# Recognition of an *Alistipes* S24 Family Peptidase by an Antibody Fv

Target, S24 family peptidase from *Alistipes* (possibly one domain of it): METTLIPKCDGGLRIVGDSMYPLLKSGDIVFYKQVHDIMHSIIWGEMYLISFYIDGDEYVSGKYLQKSDIPDHIVLVSYNEHHKPMEIHINRIRALAFIKASLRLNSLK

Parent antibody Fv, VH and VL, each chain numbered sequentially: VH: EVQLVESGGGLVQPGGSLRLSCAASGFNLKDSLMHWVRQAPGKGLEWVAYIYPKRDYTYYADSVKGRFTISADTSKNTAYLQMNSLRAEDTAVYYCARRDVGDDDEPYPIDYLDYWGQGTLVTVSS VL: DIQMTQSPSSLSASVGDRVTITCRASQSIMRMLAWYQQKPGKAPKLLIYSASYLQSGVPSRFSGSRSGTDFTLTISSLQPEDFATYYCQQNSGNLRTFGQGTKVEIK

A model of the two together, with the target as the first chain:
């Protein structure tokens, strides 16, 4: 597979869960570029990988990011419409990465 | 039970001032975005301003910026709209409404303006 | 600024009719849209939030849907208490923009 169309990125990982279903399915590989300045480098409305903690457990999810009415908050929007839009304080974000590309490997291949 | 009660409306001359109050009960005003929305007679809804009392953060519509000041007294569980330099086009019923805000410790769903007061009429005429 | 174009501006319908009202956003707002009902002399009442979620206490004949930047409120079987003015409101970004309203009247 020619990879000249895949932009430079910082890594890849396998999606788990259904937050971006059916656009991204569990098992898809996403290629990402890390965001180091969370409040100043977000392109609003674009798709990101976001890592945050709930009760000490780390969660990684694909989300569209939107502006919030509340200072220091971000709105997380799933492609899957069965997930409500959610709001999160930036201090809860462990890591943020812009999704540059995705790859799906079919099991029958 | 969540309730919002507006007061302070009345008749005022152009250039005058008026302060509206929105007394909240059944929830902690500090944990909400409090909005003012107005409706001129026979017209649609127009958003005016909101305050996030927890951070004392405010935002205003361009039509009122510089003339109106939104504030809150969390000890009285009351929001205020100070209206100065009033104009005839400010004549409207003024509603307060809330948007609930979740805990900063985890993601929470976004609510919309889920509770409204009954409104208070402001009439600006000579 | 995001503009919300609501249509129709008014409609006439009979009890039992299926009624649809649309709002179009001038740019993507994802699902950040609410629908409100207002009866004369009363405050608006939240019906639908996040485009398709029914507020507690709202009858199931109300539903909301989204296709891109087009949003639809549907009343599956109009009741006498449903004659009112309906507003959409976008909640994306700092400004809260309402549509101009749709008055639903008895035929």
């Amino acid at each position: 597979m020619e990879t000249t169309l895949i932009p430079k990125c910082d890594g890849g990982l396998r999606i788990v869960g259904d937050s971006m279903y059916p656009l991204l399915k569990s098992g898809d590989i996403v290629f990402y570029k890390q965001v180091h300045d969370i409040m100043h480098s977000i392109i609003w409305g674009e798709m990101y990988l976001i890592s945050f903690y709930i009760d000490g457990d780390e969660y990684v999810s694909g989300k569209y990011l939107q502006k919030s009415d509340i200072p220091d908050h971000i709105v997380l929007v799933s492609y899957n419409e069965h997930h409500k839009p959610m709001e999160i304080h930036i201090n809860r974000i462990r890591a943020l990465a812009f999704i540059k590309a995705s790859l799906r490997l079919n099991s029958l291949k | 039970e969540v309730q919002l009660v507006e007061s302070g409306g009345g008749l005022v001359q152009p250039g005058g001032s008026l302060r509206l109050s929105c007394a909240a009960s059944g929830f902690n005003l500090k944990d909400s975005l409090m909005h003012w929305v107005r409706q001129a007679p026979g017209k649609g809804l127009e958003w005016v301003a909101y305050i996030y009392p927890k951070r004392d953060y405010t935002y205003y519509a361009d039509s009122v910026k510089g003339r109106f000041t939104i504030s809150a007294d969390t000890s009285k569980n009351t929001a205020y709209l100070q209206m100065n330099s009033l104009r005839a086009e400010d004549t409207a019923v003024y509603y307060c409404a809330r948007r609930d805000v979740g805990d900063d410790d985890e993601p929470y769903p976004i609510d919309y303006l889920d509770y409204w007061g009954q409104g208070t009429l402001v009439t600006v005429s000579s | 600024d995001i503009q919300m174009t609501q249509s129709p501006s008014s409609l006439s319908a009979s009890v039992g009719d299926r009624v649809t009202i649309t709002c179009r956003a001038s740019q993507s707002i994802m699902r950040m849209l609410a629908w409100y009902q207002q009866k004369p002399g009363k405050a608006p009442k939240l019906l639908i939030y996040s485009a398709s979620y029914l507020q507690s206490g709202v009858p199931s004949r109300f539903s909301g849907s989204r296709s891109g930047t087009d949003f639809t409120l549907t009343i599956s079987s109009l009741q006498p208490e449903d004659f009112a003015t309906y507003y959409c409101q976008q909640n994306s970004g700092n400004l809260r923009t309402f549509g101009q309203g749709t008055k639903v009247e008895i035929k």

Both the structures and the binding outcomes described here were computed from models, and none has been tested by experiment.

## VH V101L / VL M30Y / VL N94Y

The first variant combined V101L in CDR-H3 with M30Y in CDR-L1 and N94Y in CDR-L3. It ranked far worse than the parent sequence, which was retained. VH Val101 had packed on target Ile70, and VL Met30 had filled a pocket lined by target Gly45, Tyr64, Gln66 and Val77; VL Asn94 had made only slight contact with Ser68 and Asp69. The variant gave no reliable pose, so its new contacts are unknown. One possible reason is that the bulkier, more rigid tyrosine at VL 30 did not fit where methionine had.

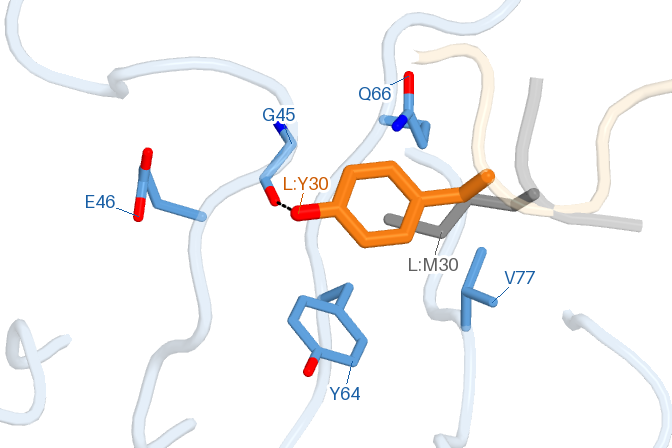
VL M30Y near target residues Gly45, Glu46, Tyr64, Gln66 and Val77, with the old side chain in gray, the new one in orange and the target in blue. Each close-up shows one of several predicted models, with close polar atoms joined by dashes; a bond that most other predictions lack is treated as absent in the text.

## VH Y57P / VL S50N

Here Y57P in CDR-H2 was paired with S50N in CDR-L2. Predicted binding was greatly reduced, and neither mutation was kept. In the parent sequence, VH Tyr57 had packed on target Pro71 and VL Ser50 on target Pro85. No trustworthy placement emerged for either replacement. Proline may have cost the aromatic surface that covered Pro71, though the two mutations were not separated.

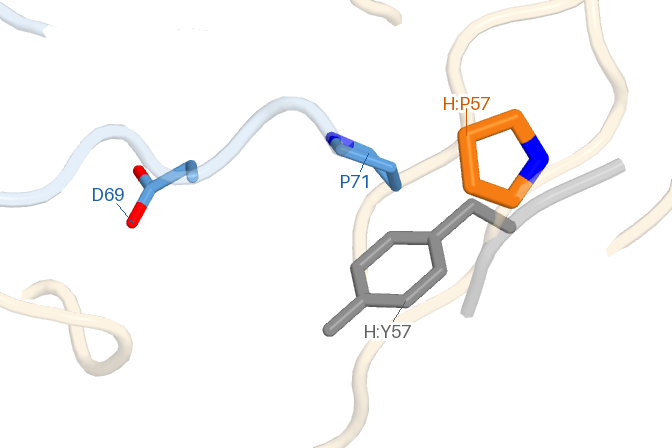
VH Y57P beside target residues Asp69 and Pro71.

## VH P107M / VL N91Q

This variant carried P107M in CDR-H3 and N91Q in CDR-L3. It ranked better than the parent sequence, and both mutations were carried forward. VH Met107 packed on the same target residues as Pro107 had: Phe52, Ile54, Met86 and Ile88. VL Asn91 had only grazed Asp69, and Gln91 made no steady contact. Elsewhere, VH Asp104 gained a salt bridge with target Arg92, while VH Tyr50, Tyr52 and Val101 lost some packing. Methionine's flexible, nonpolar side chain probably suited the greasy patch, but the unchanged contact list does not prove it.

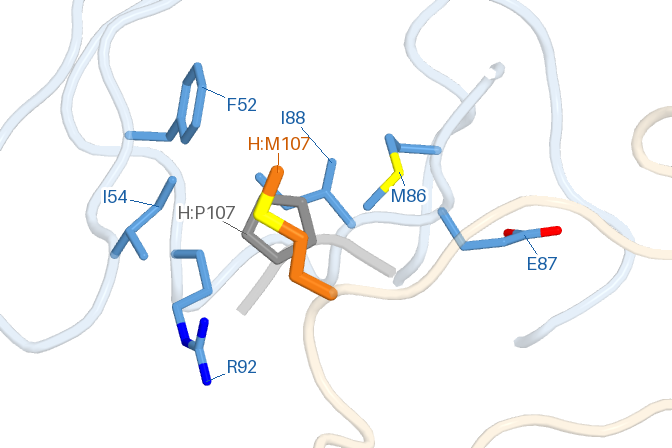
VH P107M against target residues Phe52, Ile54, Met86, Glu87, Ile88 and Arg92.

## VH Y57R / VL Y53W

Two tyrosines were replaced, by Y57R in CDR-H2 and Y53W in CDR-L2. The variant ranked far worse, and the parent sequence stood. VH Tyr57 had packed on target Ile70 and Pro71, while the side chain of VL Tyr53 had hydrogen-bonded to the backbone of target Glu81. The new side chains could not be placed with confidence. Tryptophan lacks tyrosine's hydroxyl, so loss of the Glu81 hydrogen bond is a plausible contributor.

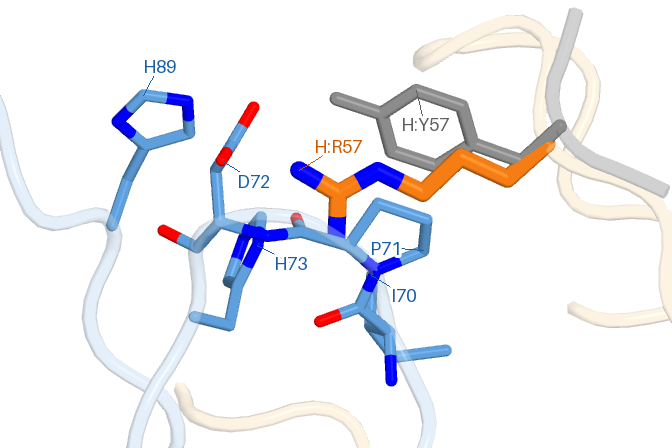
VH Y57R, laid onto the earlier pose, near target residues Ile70, Pro71, Asp72, His73 and His89.

## VH R55H / VL S28D

R55H in CDR-H2 was tested together with S28D in CDR-L1. Predicted binding was much reduced, so both were discarded. In the parent model, VH Arg55 had only brushed target His73 and His89, and VL Ser28 had just reached Gln66. With such slight contacts before, and no dependable pose after, the contacts do not explain the size of the drop.

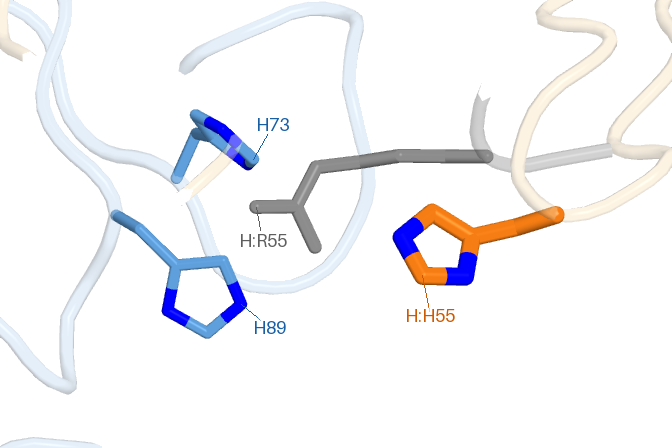
VH R55H near target residues His73 and His89.

## VH E106N / VL M30T / VL R31Y

This variant joined E106N in CDR-H3 to M30T and R31Y in CDR-L1. It ranked far worse and was not carried forward. VH Glu106 had been heavily engaged, with a salt bridge to target Arg92, a hydrogen bond to Asn91 and backbone pairing with His89. VL Met30 had packed on Tyr64, Gln66 and Val77, and VL Arg31 had hydrogen-bonded to the backbones of Ser78 and His83 while packing on Glu81. None of the replacements was confidently placed. Loss of positive charge beside Glu81 may have contributed, but three contact sites changed at once.

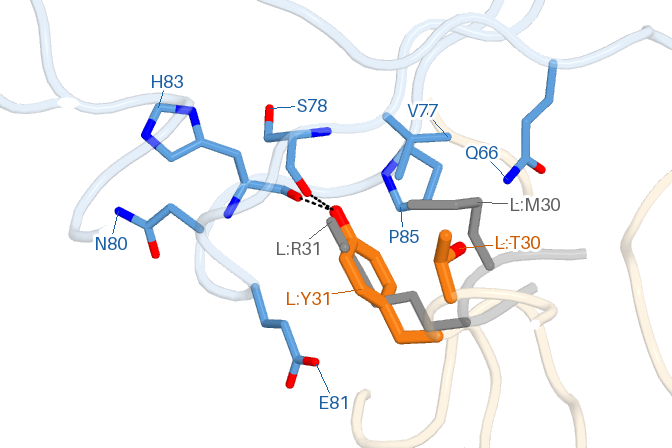
VL R31Y and M30T near target residues Gln66, Val77, Ser78, Asn80, Glu81, His83 and Pro85.

## VH L33D / VL G93E

L33D in CDR-H1 and G93E in CDR-L3 each introduced an acid. Predicted binding fell sharply, and the parent sequence was kept. VH Leu33 had packed on target Ile70, and VL Gly93 had paired backbone to backbone with target Asp69. No convincing pose was found for the variant. Additional negative charge close to Asp69 was probably unfavorable, although the separate effects cannot be assigned.

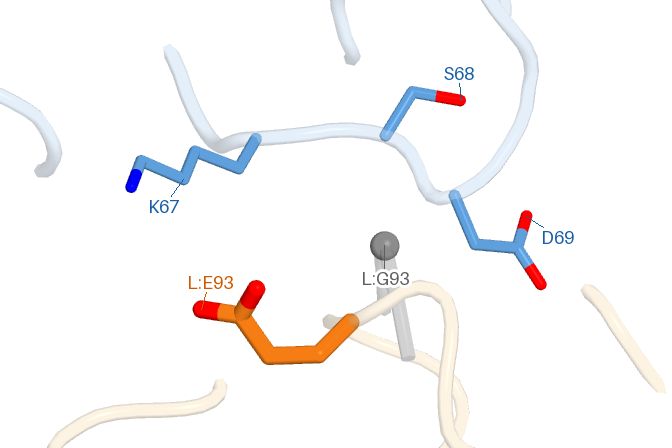
VL G93E, laid onto the earlier pose, near target residues Lys67, Ser68 and Asp69.

## VH Y57F / VL G93P

Y57F in CDR-H2 accompanied G93P in CDR-L3. Predicted binding was essentially unchanged, and the parent sequence remained in place. VH Phe57 still packed on target Ile70 and Pro71 and also touched Asp69. VL Pro93 lost the backbone hydrogen bond with Asp69, keeping only light contact with it and Lys67. The retained aromatic ring at VH 57 may account for the tolerance of that change.

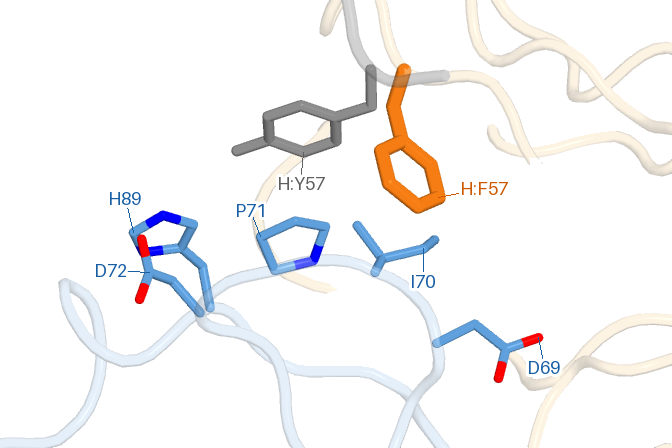
VH Y57F near target residues Asp69, Ile70, Pro71, Asp72 and His89.

## VH D104F / VL M30L

D104F in CDR-H3 was combined with M30L in CDR-L1. The variant ranked far worse, and neither mutation was retained. VH Asp104 had formed a salt bridge with target Arg92; VL Met30 had packed on Tyr64, Gln66 and Val77. The model offered no firm pose for the replacements. Phenylalanine cannot supply the charge that had faced Arg92, which is a likely but unisolated cause.

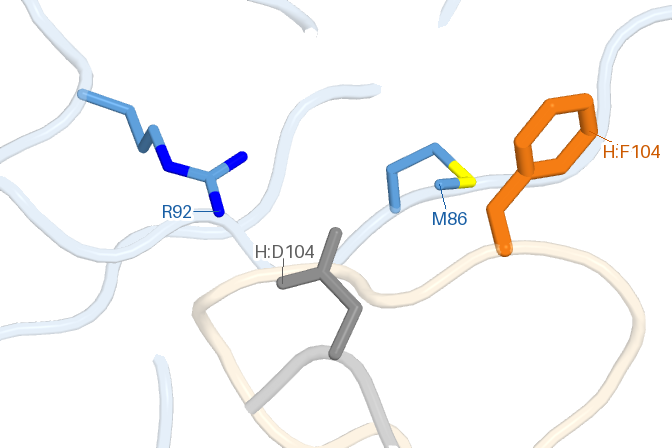
VH D104F, laid onto the earlier pose, near target residues Met86 and Arg92.

## VH N28T / VH I110V

Both mutations lay in VH: N28T in CDR-H1 and I110V in CDR-H3. Predicted binding was improved, and both joined the parent sequence. Residue 28 had no steady target contact before or after. Val110 kept the packing on target Val75 and Pro85 and the backbone pairing with Pro85, and added contact with Met86. The smaller side chain may have settled better against this nonpolar surface, but N28T was not tested separately.

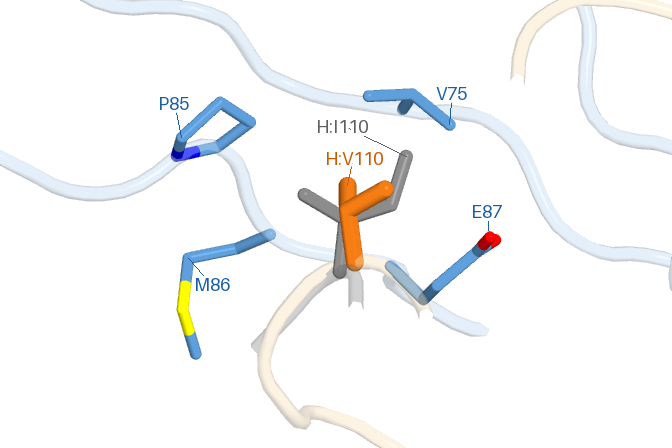
VH I110V against target residues Val75, Pro85, Met86 and Glu87.

## VH Y50W / VH R99G / VL Y49R

The mutations were Y50W in CDR-H2, R99G in CDR-H3 and Y49R in the VL framework. This variant ranked far worse, leaving the parent sequence unchanged. The side chain of VH Tyr50 had hydrogen-bonded to the backbone of target Asp69, VH Arg99 had lightly touched Glu87, and VL Tyr49 had packed on Lys84. The modeled complex was too uncertain to show what replaced these contacts. Arginine at VL 49 would have placed like charges near each other at Lys84, a possible penalty.

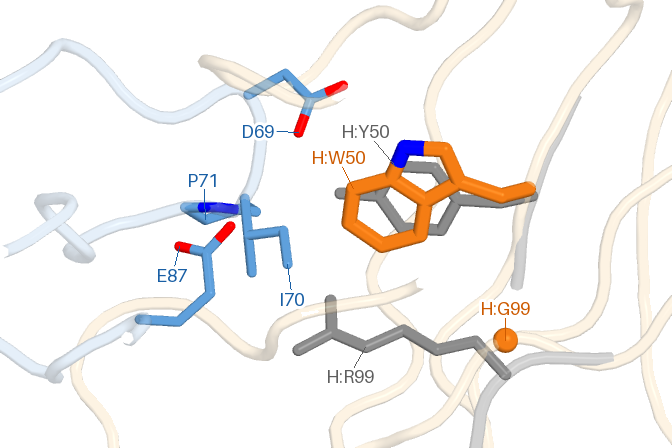
VH Y50W and R99G, laid onto the earlier pose, near target residues Asp69, Ile70, Pro71 and Glu87.

## VL M30L / VL M32L

Two CDR-L1 methionines became leucines, M30L and M32L. Predicted binding was about the same, and the parent sequence was kept. Leu30 packed on target Tyr64, Gln66 and Val77, just as Met30 had. Leu32 held the contacts with Gln66, Val75 and Pro85 and added Val77. The similar size and nonpolar character of the two side chains probably explain the small effect.

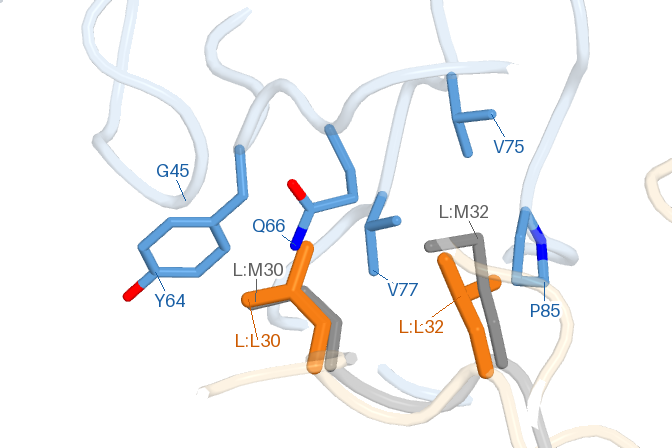
VL M32L and M30L near target residues Gly45, Tyr64, Gln66, Val75, Val77 and Pro85.

## VH Y50E / VH R55K / VH Y108L

Y50E and R55K in CDR-H2 were joined by Y108L in CDR-H3. The variant ranked far worse and was rejected. It was modeled in a different pose, where Glu50 met target Arg14, Lys55 met Asp18 and Ser26, and Leu108 met Val16. Lost with the original site were Tyr50's hydrogen bond to the Asp69 backbone and Tyr108's contacts with Ile70, His73 and Glu87. Glutamate at position 50 would probably have been repelled by Asp69, which may have disfavored the original pose.

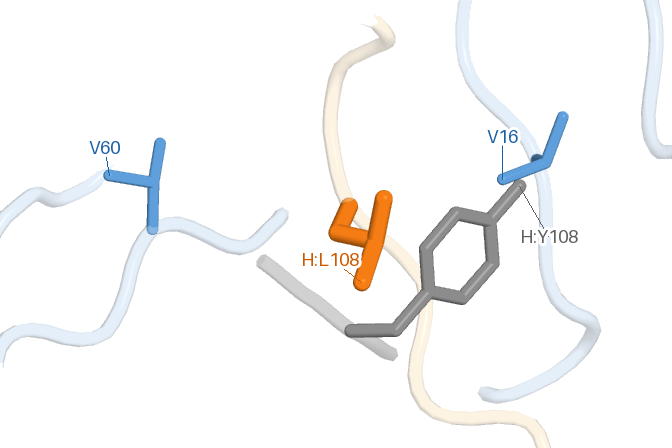
VH Y108L, with the old binder laid onto the new pose, near target residues Val16 and Val60.

## VH R99K / VH E106K / VL M30L

R99K and E106K in CDR-H3 were combined with M30L in CDR-L1. The variant ranked better, and all three mutations entered the parent sequence. VH Lys99 formed salt bridges with target Asp69 and Glu87, where Arg99 had made only slight contact with Glu87. Lys106 gave up Glu106's contacts with His89, Asn91 and Arg92 for a salt bridge with Asp55. VL Leu30 still packed on Tyr64 and Val77. The new pairings of lysine with target acids offer a reasonable explanation, though no single mutation can take the credit.

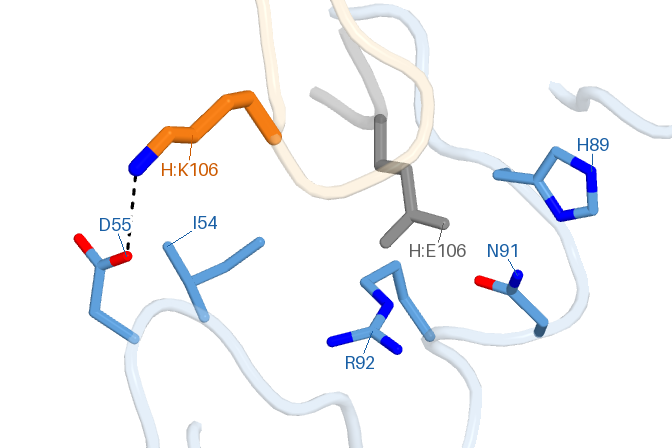
VH E106K near target residues Ile54, Asp55, His89, Asn91 and Arg92.

## VH Y57F / VL M32L

Y57F in CDR-H2 and M32L in CDR-L1 were tested on the updated parent sequence. The ranking barely moved, and neither was adopted. Phe57 packed on target Pro71, as Tyr57 had. Leu32 kept contact with Val75 and Pro85 and also reached Gln66. Both replacements preserved the nonpolar surface in use, which probably explains the neutral result.

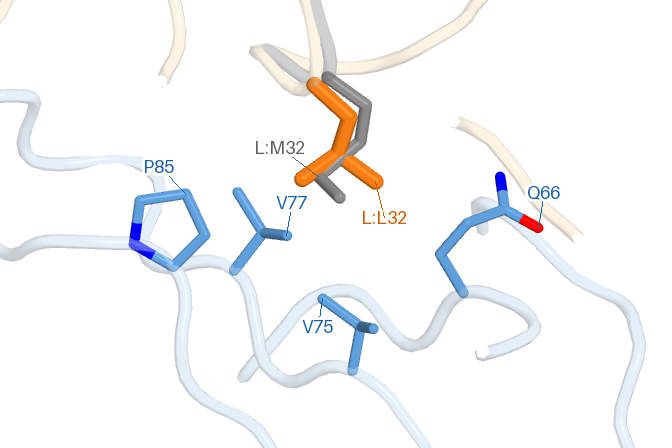
VL M32L near target residues Gln66, Val75, Val77 and Pro85.

## VH L33P / VH Y52I

L33P in CDR-H1 was paired with Y52I in CDR-H2. Predicted binding was strongly reduced, and the parent sequence stayed as it was. VH Leu33 had packed on target Asp69 and Ile70, and VH Tyr52 on Pro71. No reliable pose showed what the new residues did. Isoleucine's lack of an aromatic ring to cover Pro71 may have mattered, but the two effects were not separated.

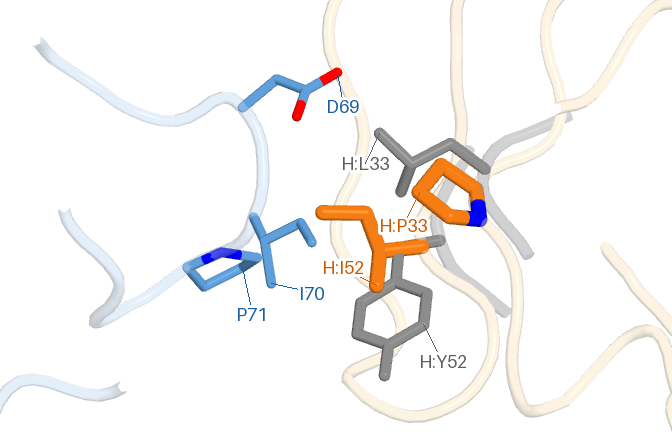
VH Y52I and L33P near target residues Asp69, Ile70 and Pro71.

## The resulting Fv

The best-ranked design carried VH N28T, R99K, E106K, P107M and I110V with VL M30L and N91Q. It ranked far better than the starting Fv, with moderate confidence in its modeled interface.

Best-ranked Fv, VH and VL: VH: EVQLVESGGGLVQPGGSLRLSCAASGFTLKDSLMHWVRQAPGKGLEWVAYIYPKRDYTYYADSVKGRFTISADTSKNTAYLQMNSLRAEDTAVYYCARKDVGDDDKMYPVDYLDYWGQGTLVTVSS VL: DIQMTQSPSSLSASVGDRVTITCRASQSILRMLAWYQQKPGKAPKLLIYSASYLQSGVPSRFSGSRSGTDFTLTISSLQPEDFATYYCQQQSGNLRTFGQGTKVEIK

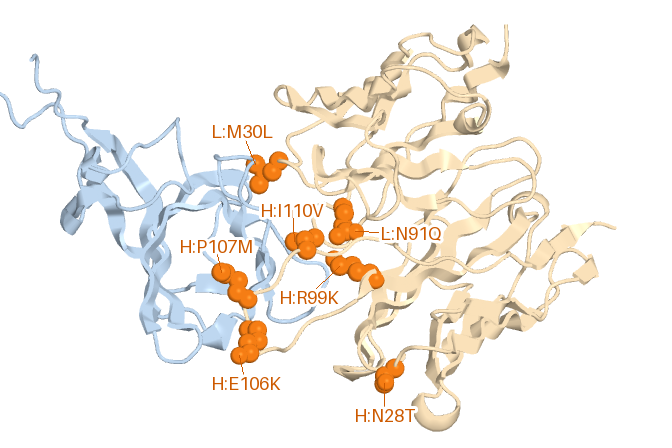
The whole complex, with the target in pale blue, the binder in pale orange and the side chains that differ from the starting Fv as orange spheres.

## What this target wants from a binder

The predictions favor a nonpolar CDR-H3 tip: methionine at VH 107 against target Phe52, Ile54, Met86 and Ile88, and valine at VH 110 against Val75, Pro85 and Met86. Around it, they favor positive charge facing target acids, with lysine at VH 99 near Asp69 and Glu87 and lysine at VH 106 near Asp55. Each of these changes arrived with others, so its individual share is unknown.

Near target Ile70 and Pro71, the models favor leucine at VH 33 and an aromatic residue at VH 57, where tyrosine and phenylalanine performed alike. Tyrosines at VH 50 and 52 are best kept, with the caution that their replacements were tested only in combinations. In VL, methionine or leucine suits positions 30 and 32, while Arg31 and Tyr53 serve the Ser78 to Lys84 stretch.

The predictions advise against added acids near Asp69, as at VH 33, VH 50 and VL 93, and against polar or bulky aromatic substitutes at VL 30. These warnings also come from combined mutations and are best read as likely tendencies.